Side-chain changes in a nanobody modelled against a Faecalibacterium Fic protein

The target is a Fic family protein from Faecalibacterium, and the sequence used may be a single domain of it.

Target sequence: MEPAEPSCDGAQTDLLSYCTVPRIRQEIAAFLGIKTASYAIRQYVLPLVETSKLKMTIPDRPGSPRQTYYKARVFGQSKITACQSYWTGRLFA

The binder is a 124-residue nanobody (VHH), with this starting sequence: QVQLVESGGGLVQAGGSLRLSCAASERTSSIKVMGWFRQAPGKEREFVAAILWNFGRTDYADSVKGRFTISRDNNKNTISLQMNSLKPEDTAVYYCAAAEGVLLRKKPERYQHWGQGTQVTVSS

The predicted pose of the binder on its target:
């Protein structure tokens, strides 16, 4: 499987808007258009959790099959974006 | 299977306006994006505009920003493309398309459903 080329342009904003209601992994993957839910979560969701833009409903069990992800009400303004190493590395070519 | 039908193409003078419409035979929950692409003779199919169905967020190719407006009509499962200040360079077959995900929506490979196209010809 070849992943779609990731982008920080509108995808983060669209995903955050979609997650104003808690969403399961499969819903997020389908929203993005990615067949493999684990890839969608690893590539697009976990970076946003690391920067506190998304939260988990079951944070003490990250791998829970009942896990959902939702938009944080307030962003920490000192955090860098979830695209840090991957997205920034693409910009340095 | 979703069917997309374009209408509103035709011949128009440079500087004129046209409004294209695209009707979907049904709106399935899987469709997240609808948009317009165009293909001039001897060129690759290129992105024109897209709208996220549930949120109304829009994207435009740089060449059409400020002149073209994409919109949706939830009641009729229809999107429209208002094209103003038309130039001869806008001459192309215009295709309606629908995608089941929001990523890379300027790339035609991300769209699963396509209309047959409608010709737009802009004369000087």
């Amino acid at each position: 499987m070849e992943p779609a080329e990731p982008s920080c342009d509108g995808a983060q904003t669209d995903l955050l808007s979609y997650c104003t209601v808690p969403r399961i992994r499969q819903e997020i993957a389908a929203f993005l258009g990615i067949k493999t839910a684990s890839y969608a979560i690893r590539q697009y969701v976990l970076p946003l959790v690391e920067t506190s833009k998304l939260k988990m409903t079951i944070p003490d069990r990250p791998g829970s099959p009942r896990q959902t992800y939702y938009k944080a009400r307030v962003f920490g303004q000192s955090k860098i974006t979830a695209c840090q190493s991957y997205w920034t590395g693409r910009l340095f070519a | 299977q979703v069917q997309l039908v374009e209408s509103g193409g035709g011949l128009v003078q440079a500087g004129g306006s046209l409004r294209l419409s695209c009707a979907a035979s049904e709106r399935t929950s899987s469709i997240k994006v609808m948009g317009w692409f165009r293909q001039a003779p001897g060129k690759e199919r290129e992105f024109v505009a897209a709208i996220l169905w549930n949120f109304g967020r829009t994207d435009y190719a740089d060449s059409v920003k400020g002149r073209f407006t994409i919109s949706r009509d939830n009641n009729k499962n229809t999107i429209s493309l208002q094209m103003n200040s038309l130039k001869p360079e806008d001459t192309a077959v215009y295709y309606c398309a629908a995608a089941e995900g929001v990523l890379l929506r300027k790339k035609p490979e991300r769209y699963q459903h396509w209309g047959q196209g409608t010709q737009v010809t802009v004369s000087s």

Numbering runs sequentially along each chain, not by an antibody scheme. The target site includes helical residues Thr13, Asp14, Ser17, Tyr18, Phe31, Leu32 and Tyr44, and loop residues Gly33 and Ile34. The binder initially meets it through Lys32 in CDR1, Leu52, Phe55 and Arg57 in CDR2, and Val102 to Arg105 and Arg110 in CDR3.

All structures and effects described here come from computation, not experiment. Every change is made in the binder, and each variant is built on and compared with the reference, the best design up to that point.

Variant 1. Leu103→Phe replaces a CDR3 residue that packs against target Leu32, Ile34 and Tyr44 and shares a backbone hydrogen bond with Leu32. Computed binding goes down sharply, and no reliable pose emerges. The aromatic ring is probably too bulky or rigid for the space that leucine fills.

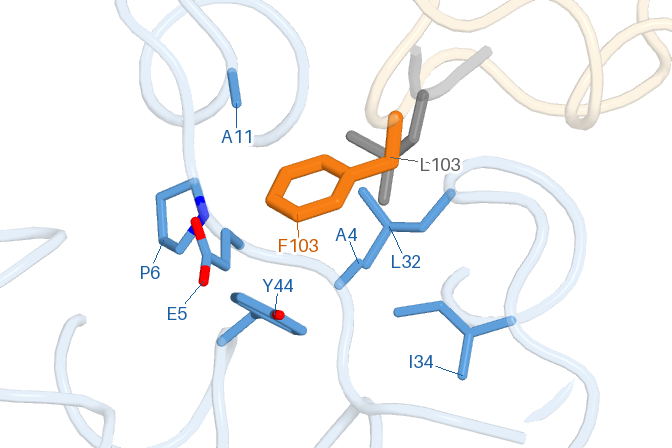
Leu103→Phe near Leu32, Ile34 and Tyr44, with the old side chain in gray, the new one in orange and target residues in blue. Dashes in these pictures mark polar contacts in a single prediction; the discussion ignores those that don't recur across predictions.

Variant 2. Gly101→Glu adds an acidic side chain where CDR3 grazes target residues Ala30 to Gly33. The change is predicted to weaken binding greatly, leaving the pose uncertain. There may be little room here, or the loop may need a backbone shape that glycine adopts most easily.

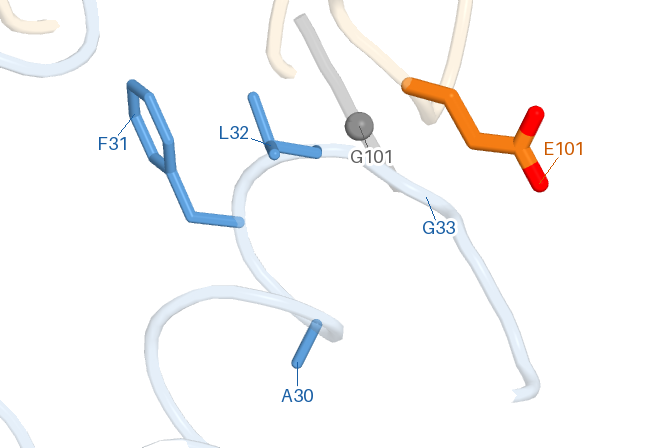
Gly101→Glu beside target Ala30, Phe31, Leu32 and Gly33.

Variant 3. Gly101→Thr, Val102→Trp and Arg110→Tyr are combined in CDR3. Next to the glycine, Val102 packs against target Phe31 and Leu32 and forms a backbone hydrogen bond with Phe31, while Arg110 bonds to the backbone of target Gly33. The variant is far inferior by the score and has no dependable pose. Crowding is plausible, but no single change can be blamed.

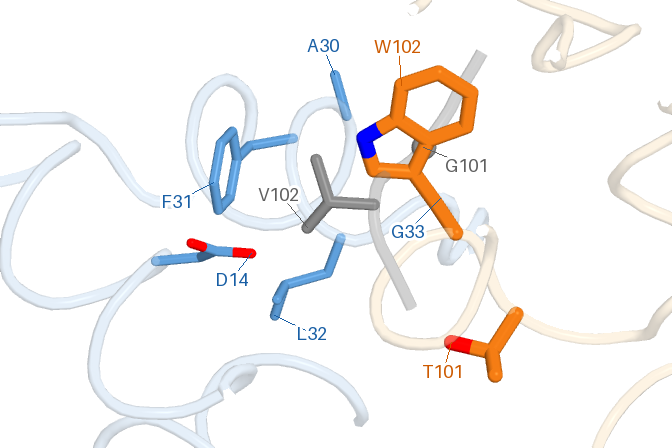
Val102→Trp and Gly101→Thr with target Asp14, Phe31 and Leu32.

Variant 4. Lys107→Glu reverses the charge of a CDR3 residue that has no persistent target contact. Computed binding falls steeply, and the binder cannot be placed with confidence. No lost contact explains this, although repulsion from acidic target residues such as Glu5 could.

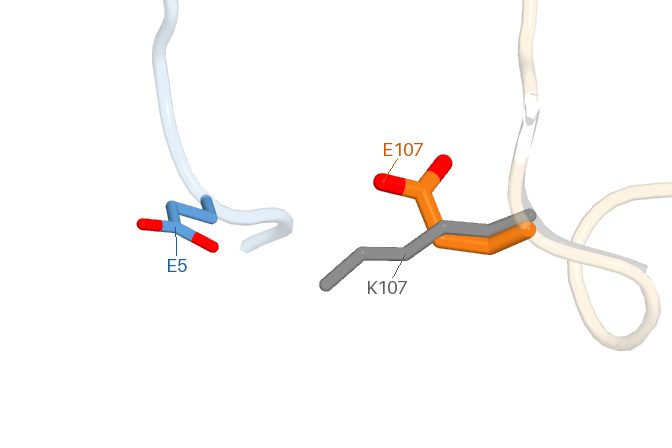
Lys107→Glu near target Glu5, with the variant overlaid on the reference pose.

Variant 5. Leu52→Arg puts a positive charge at a CDR2 position that packs against target Asp14. It is predicted to weaken binding. The pose shifts: Arg52 forms a salt bridge and a hydrogen bond with target Asp9, and binder Phe55 leaves target Ser17, Tyr18 and Phe31. The new polar contacts apparently do not repay the lost aromatic packing.

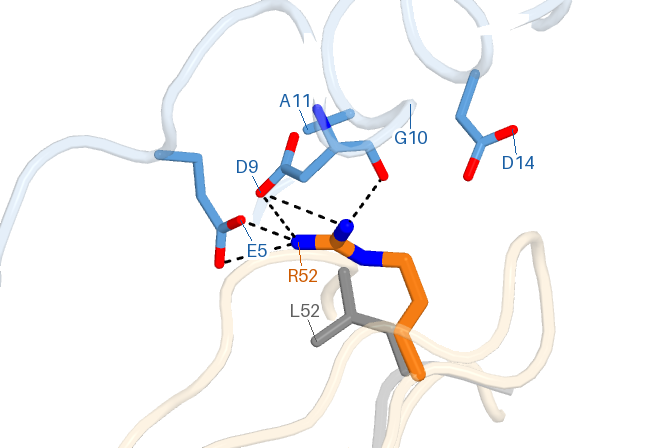
Leu52→Arg near target Asp9, Ala11 and Asp14, with the old binder overlaid on the new pose.

Variant 6. Glu100→Ser, Leu103→His and Leu104→Gly alter CDR3. Glu100 brushes target Ala30 and Gly33, Leu103 sits against Leu32, Ile34 and Tyr44, and Leu104 rests on Ala4. By the score, the variant is inferior. His103 retains leucine's contacts and adds a hydrogen bond to target Tyr44, Gly104 has no lasting contact, and Ser100 remains peripheral. Burying a polar ring may be costly, though that change is not isolated.

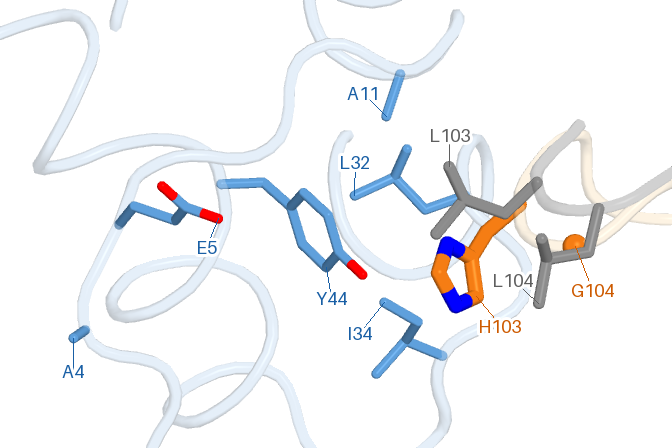
Leu103→His and Leu104→Gly with target Ala4, Leu32, Ile34 and Tyr44.

Variant 7. Arg57→Lys, Leu103→Thr and Arg110→Trp are made together. Arg57 packs against target Thr13 and forms a salt bridge with Asp14, Leu103 fills the hydrophobic patch around target Ile34, and Arg110 bonds to target Gly33. Computed binding goes down, and the pose is unreliable. Threonine may underfill the patch, but either arginine replacement could also contribute.

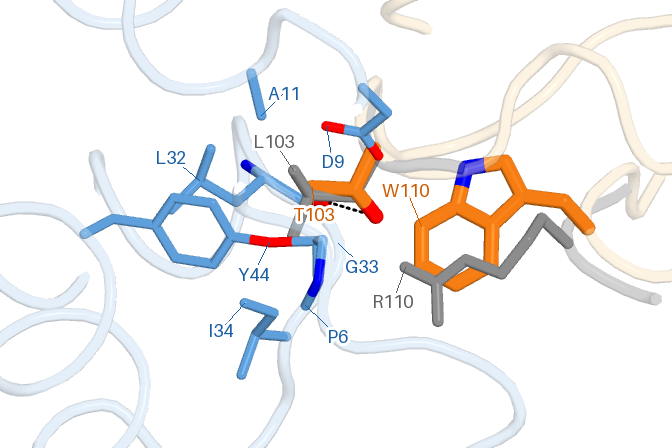
Leu103→Thr and Arg110→Trp near target Leu32, Gly33, Ile34 and Tyr44.

Variant 8. Arg57→Tyr exchanges the CDR2 partner of target Thr13 and Asp14 for an aromatic residue. A large weakening of binding is predicted, with no trustworthy pose. Tyrosine lacks the charge, and its large ring may be unable to offer Asp14 a well-placed hydrogen bond instead.

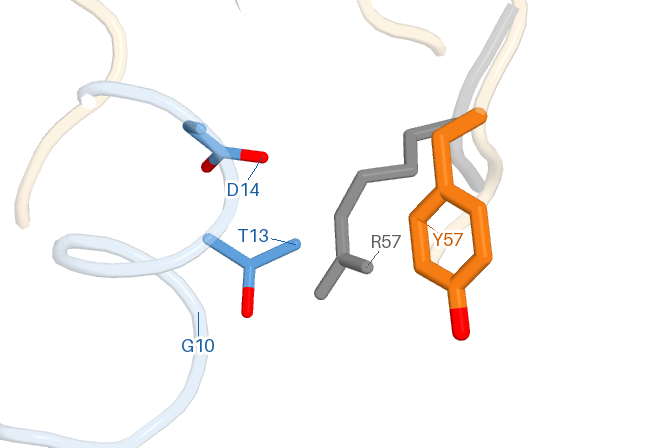
Arg57→Tyr near target Thr13 and Asp14, with the variant overlaid on the reference pose.

Variant 9. Lys107→Arg keeps the positive charge at a CDR3 position without a regular target partner. Computed binding goes up, and this variant becomes the reference. Arg107 only grazes target Met1, Glu2 and Pro3, so direct contacts explain little. Its longer, broader side chain may engage the acidic N-terminal segment better, which would fit the loss seen with glutamate.

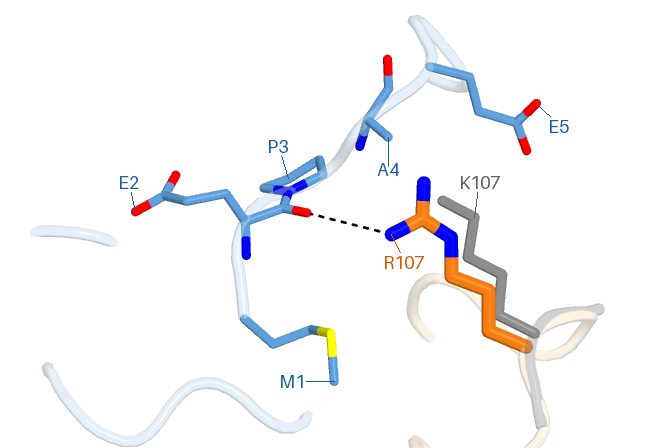
Lys107→Arg beside target residues Met1 to Glu5.

Variant 10. Lys32→Arg, Phe55→Leu and Val102→Phe change one residue in each CDR. All three old residues touch target Phe31, with Phe55 also reaching Ser17 and Tyr18, and Val102 now reaching Asp14 as well as Leu32. The set is predicted to weaken binding greatly and yields no clear pose. Losing a ring at 55 and adding one at 102 may disrupt the fit around Phe31.

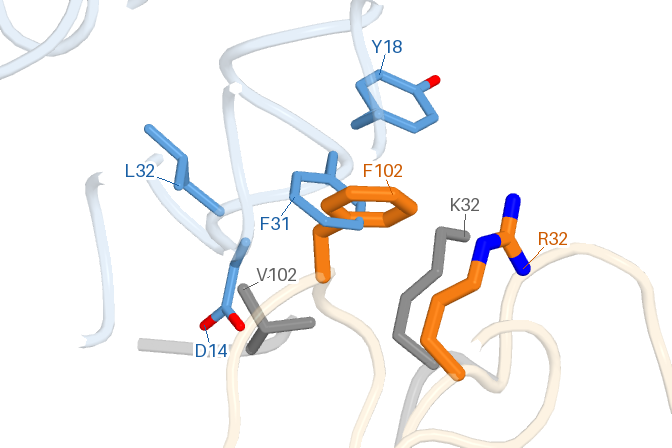
Val102→Phe and Lys32→Arg near target Tyr18, Phe31 and Leu32, with the variant overlaid on the reference pose.

Variant 11. Lys32→Phe, Phe55→Tyr and Arg57→His alter CDR1 and CDR2. Lys32 touches target Phe31, Phe55 lies against Ser17, Tyr18 and Phe31, and Arg57 meets Thr13 and Asp14. This variant is superior by the score and becomes the reference. Phe32 packs against both target Tyr18 and Phe31, and Tyr55 preserves the earlier packing. His57 stays on Thr13 and trades the salt bridge for hydrogen bonds to target Asp14 and Ser17. Wider aromatic contact and a compact hydrogen-bonding ring plausibly help, but their shares cannot be separated.

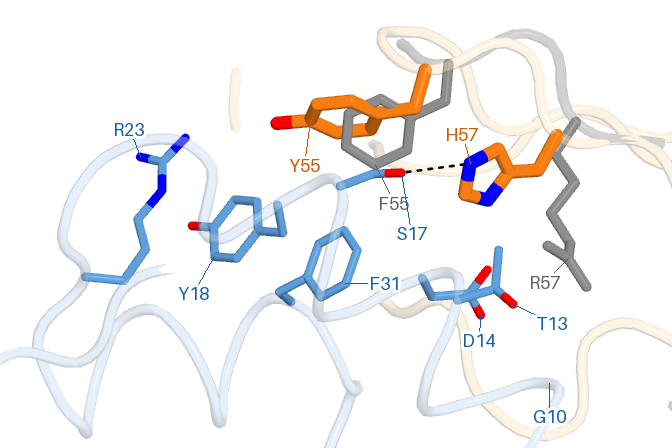
Phe55→Tyr and Arg57→His with target Thr13, Asp14, Ser17, Tyr18 and Phe31.

Variant 12. Asn54→Asp adds a negative charge at a CDR2 position with no sustained target contact. Computed binding is essentially unchanged, and the reference stays. Asp54 also finds no partner, which suggests that this position lies outside the interface.

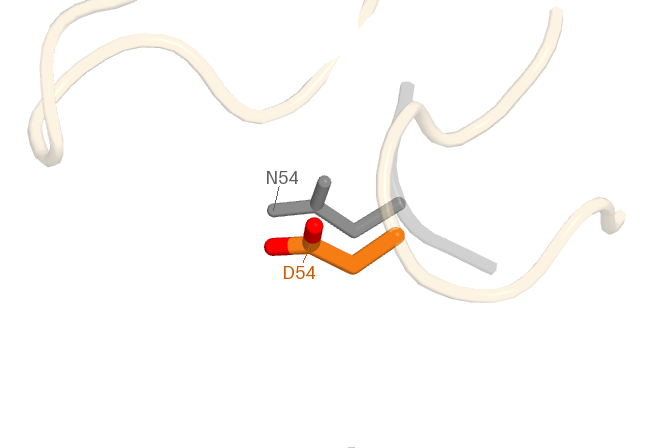
Asn54→Asp, with no target residue near enough to be drawn.

Variant 13. Pro108→Ala removes a backbone constraint in CDR3, at a residue that does not stably touch the target. Predicted binding drops sharply, and the pose becomes uncertain. Contacts do not account for this; proline may help shape the loop in this particular sequence.

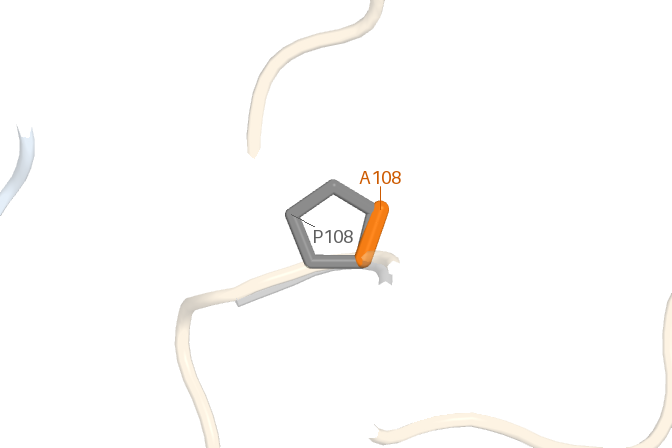
Pro108→Ala overlaid on the reference pose, with no target residue near enough to be drawn.

Variant 14. Leu52→Met, Gly101→Ser and Leu104→Ile are combined. Leu52 packs against target Asp14, Gly101 skirts Ala30 to Gly33, and Leu104 now rests on Glu5. The result is far inferior by the score. Met52 gains target Phe31, but the pose shifts and Ile104 merely brushes Pro3. Binder Tyr55 loses Phe31, Val102 loses Asp14, and Leu103 loses its backbone bond to Leu32. These modest changes seem jointly to pull CDR3 out of register.

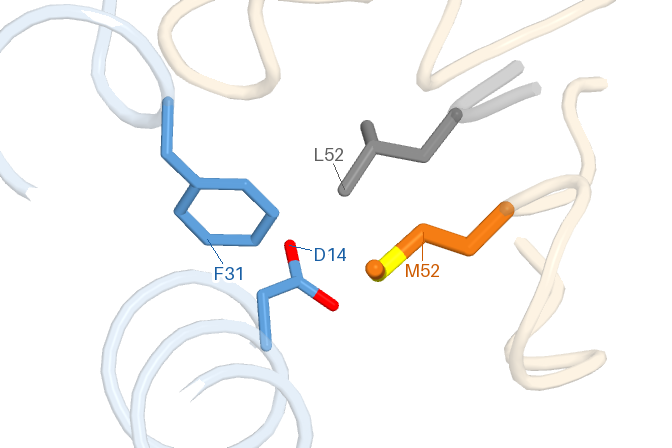
Leu52→Met with target Asp14 and Phe31.

Variant 15. Leu52→Phe, Leu103→Lys and Leu104→Phe replace three leucines, which contact target Asp14, the patch around Ile34, and Glu5, respectively. Computed binding goes down heavily, without a credible pose. A charge in the hydrophobic patch is a likely cause, though the two added rings may also crowd the interface.

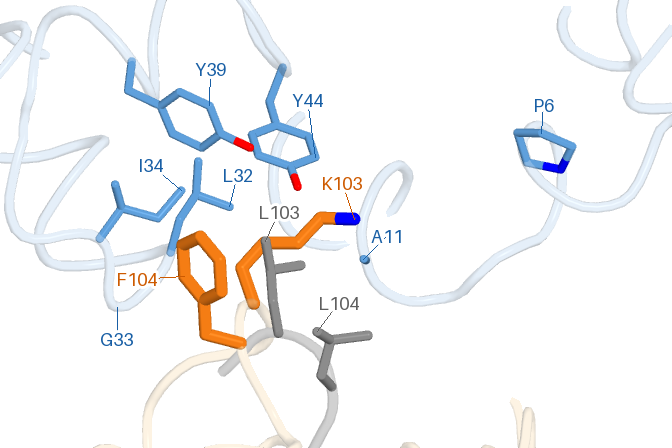
Leu103→Lys and Leu104→Phe near target Pro6, Leu32, Ile34 and Tyr44.

Variant 16. Leu103→Val shortens the side chain lying against target Leu32, Ile34 and Tyr44. This is predicted to weaken binding severely, and no pose is well supported. Since phenylalanine also fares badly, the patch appears to need leucine's reach and shape, not just a hydrophobic group.

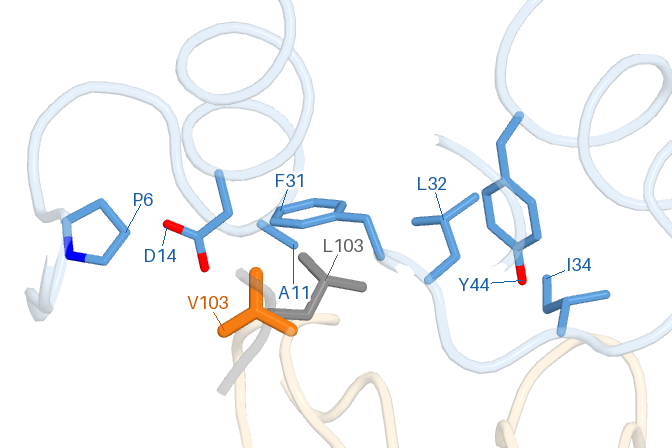
Leu103→Val with target Leu32, Ile34 and Tyr44.

Variant 17. Tyr55→Phe and Arg107→Lys restore two starting residues, alongside Glu100→Leu. In the reference, Tyr55 packs against target Ser17, Tyr18 and Phe31, Arg107 forms a salt bridge with Glu5, and Glu100 grazes Ala30. Computed binding declines. Phe55 keeps the packing and Leu100 stays marginal, but Lys107 does not hold the salt bridge. That loss is a plausible contributor, consistent with variant 9.

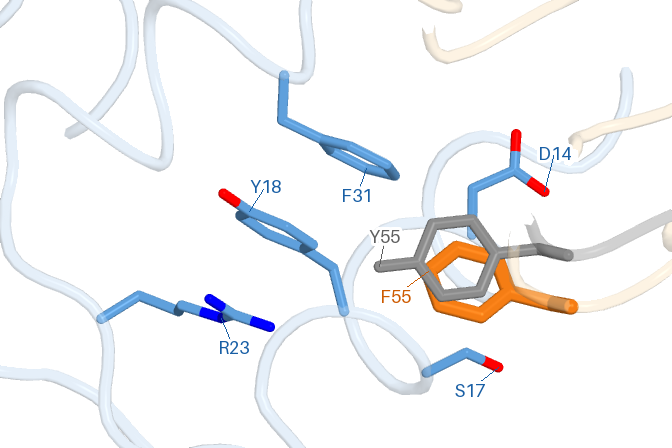
Tyr55→Phe with target Ser17, Tyr18 and Phe31.

Variant 18. Asn54→Asp, Leu104→Gly and Pro108→Ala are made together. Of the old residues, only Leu104 has a steady target contact, with Glu5. The combination is predicted to strengthen binding and becomes the reference. Gly104 hydrogen-bonds to target Glu5 through its backbone, Asp54 and Ala108 have no regular partners, and Tyr55 loses target Phe31. The gain is notable because Asp54 alone is neutral, Ala108 alone is strongly unfavorable, and Gly104 appears in the inferior variant 6. The two CDR3 changes may together allow a loop shape that suits Glu5.

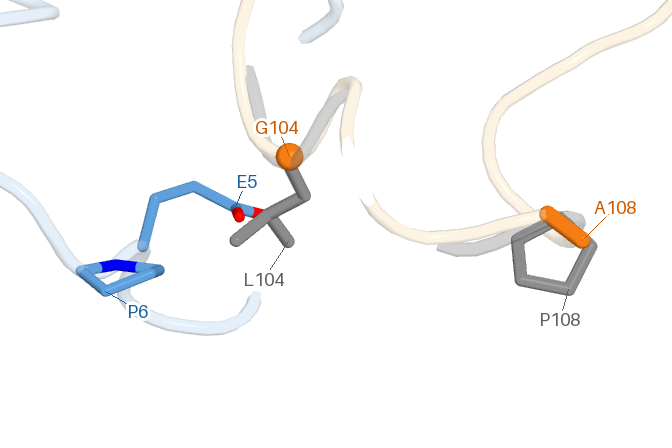
Leu104→Gly and Pro108→Ala with target Glu5 and Pro6.

Variant 19. Leu103→Gly, Gly104→Arg and Arg105→Tyr change three consecutive CDR3 residues. Leu103 now touches target Glu5 as well as its hydrophobic patch, Gly104 bonds to Glu5, and Arg105 forms a salt bridge with target Asp14. By the score, the variant is far inferior, and its pose is unresolved. Removing both a hydrophobic anchor and a salt bridge probably leaves the loop poorly held.

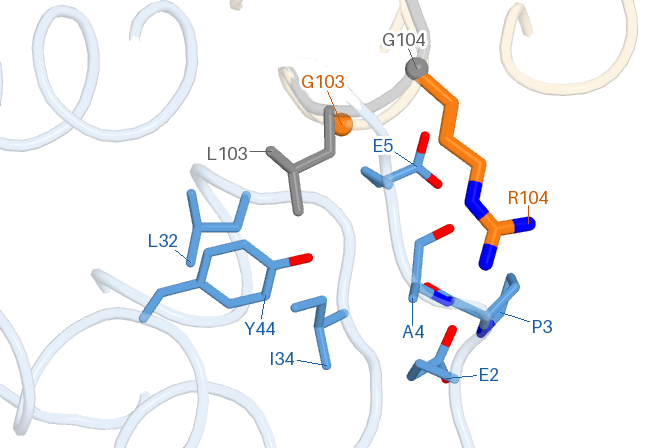
Leu103→Gly and Gly104→Arg near target Glu5, Leu32, Ile34 and Tyr44, with the variant overlaid on the reference pose.

The best design overall is variant 18, which carries Lys32→Phe, Asn54→Asp, Phe55→Tyr, Arg57→His, Leu104→Gly, Lys107→Arg and Pro108→Ala. It is predicted to bind far more strongly than the starting design, and its interface is modelled with confidence.

Final sequence: QVQLVESGGGLVQAGGSLRLSCAASERTSSIFVMGWFRQAPGKEREFVAAILWDYGHTDYADSVKGRFTISRDNNKNTISLQMNSLKPEDTAVYYCAAAEGVLGRKRAERYQHWGQGTQVTVSS

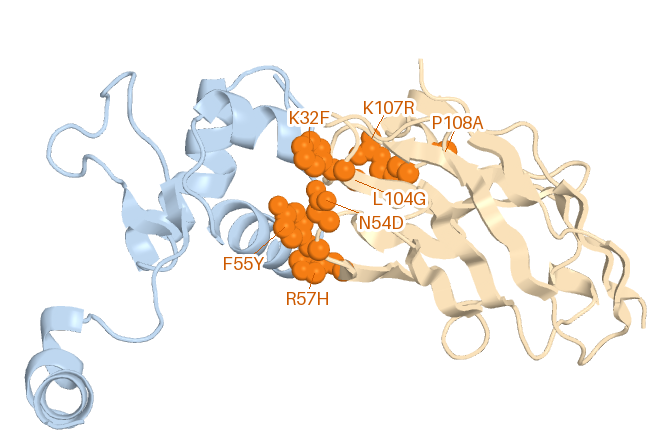
The final complex, with the target in pale blue, the binder in pale orange and side chains that differ from the start as orange spheres.

For this target, the predictions favor a closely fitted CDR3. Binder Val102 and Leu103 pair with the backbone of target Phe31 and Leu32, and Leu103 fills the patch formed by Leu32, Ile34 and Tyr44. Every variant that replaces Leu103, enlarges Val102 or adds a side chain at Gly101 is inferior, although many also carry other changes.

Around this core, the favored design places aromatic residues at binder positions 32 and 55 against target Tyr18, with Phe32 also covering Phe31. Target Asp14 is met by packing from Leu52, a hydrogen bond from His57 and a salt bridge from Arg105. Target Glu5 is met by the Gly104 backbone and by Arg110, which also bonds to Gly33. Arginine is preferred at binder position 107, although it has no steady contact in the final model.

The predictions disfavor glutamate at 101 or 107, arginine at 52, tyrosine at 57, and phenylalanine or valine at 103. Alanine at 108 is favored only in combination with Gly104 and Asp54, so changes that may reshape the loop are best judged together.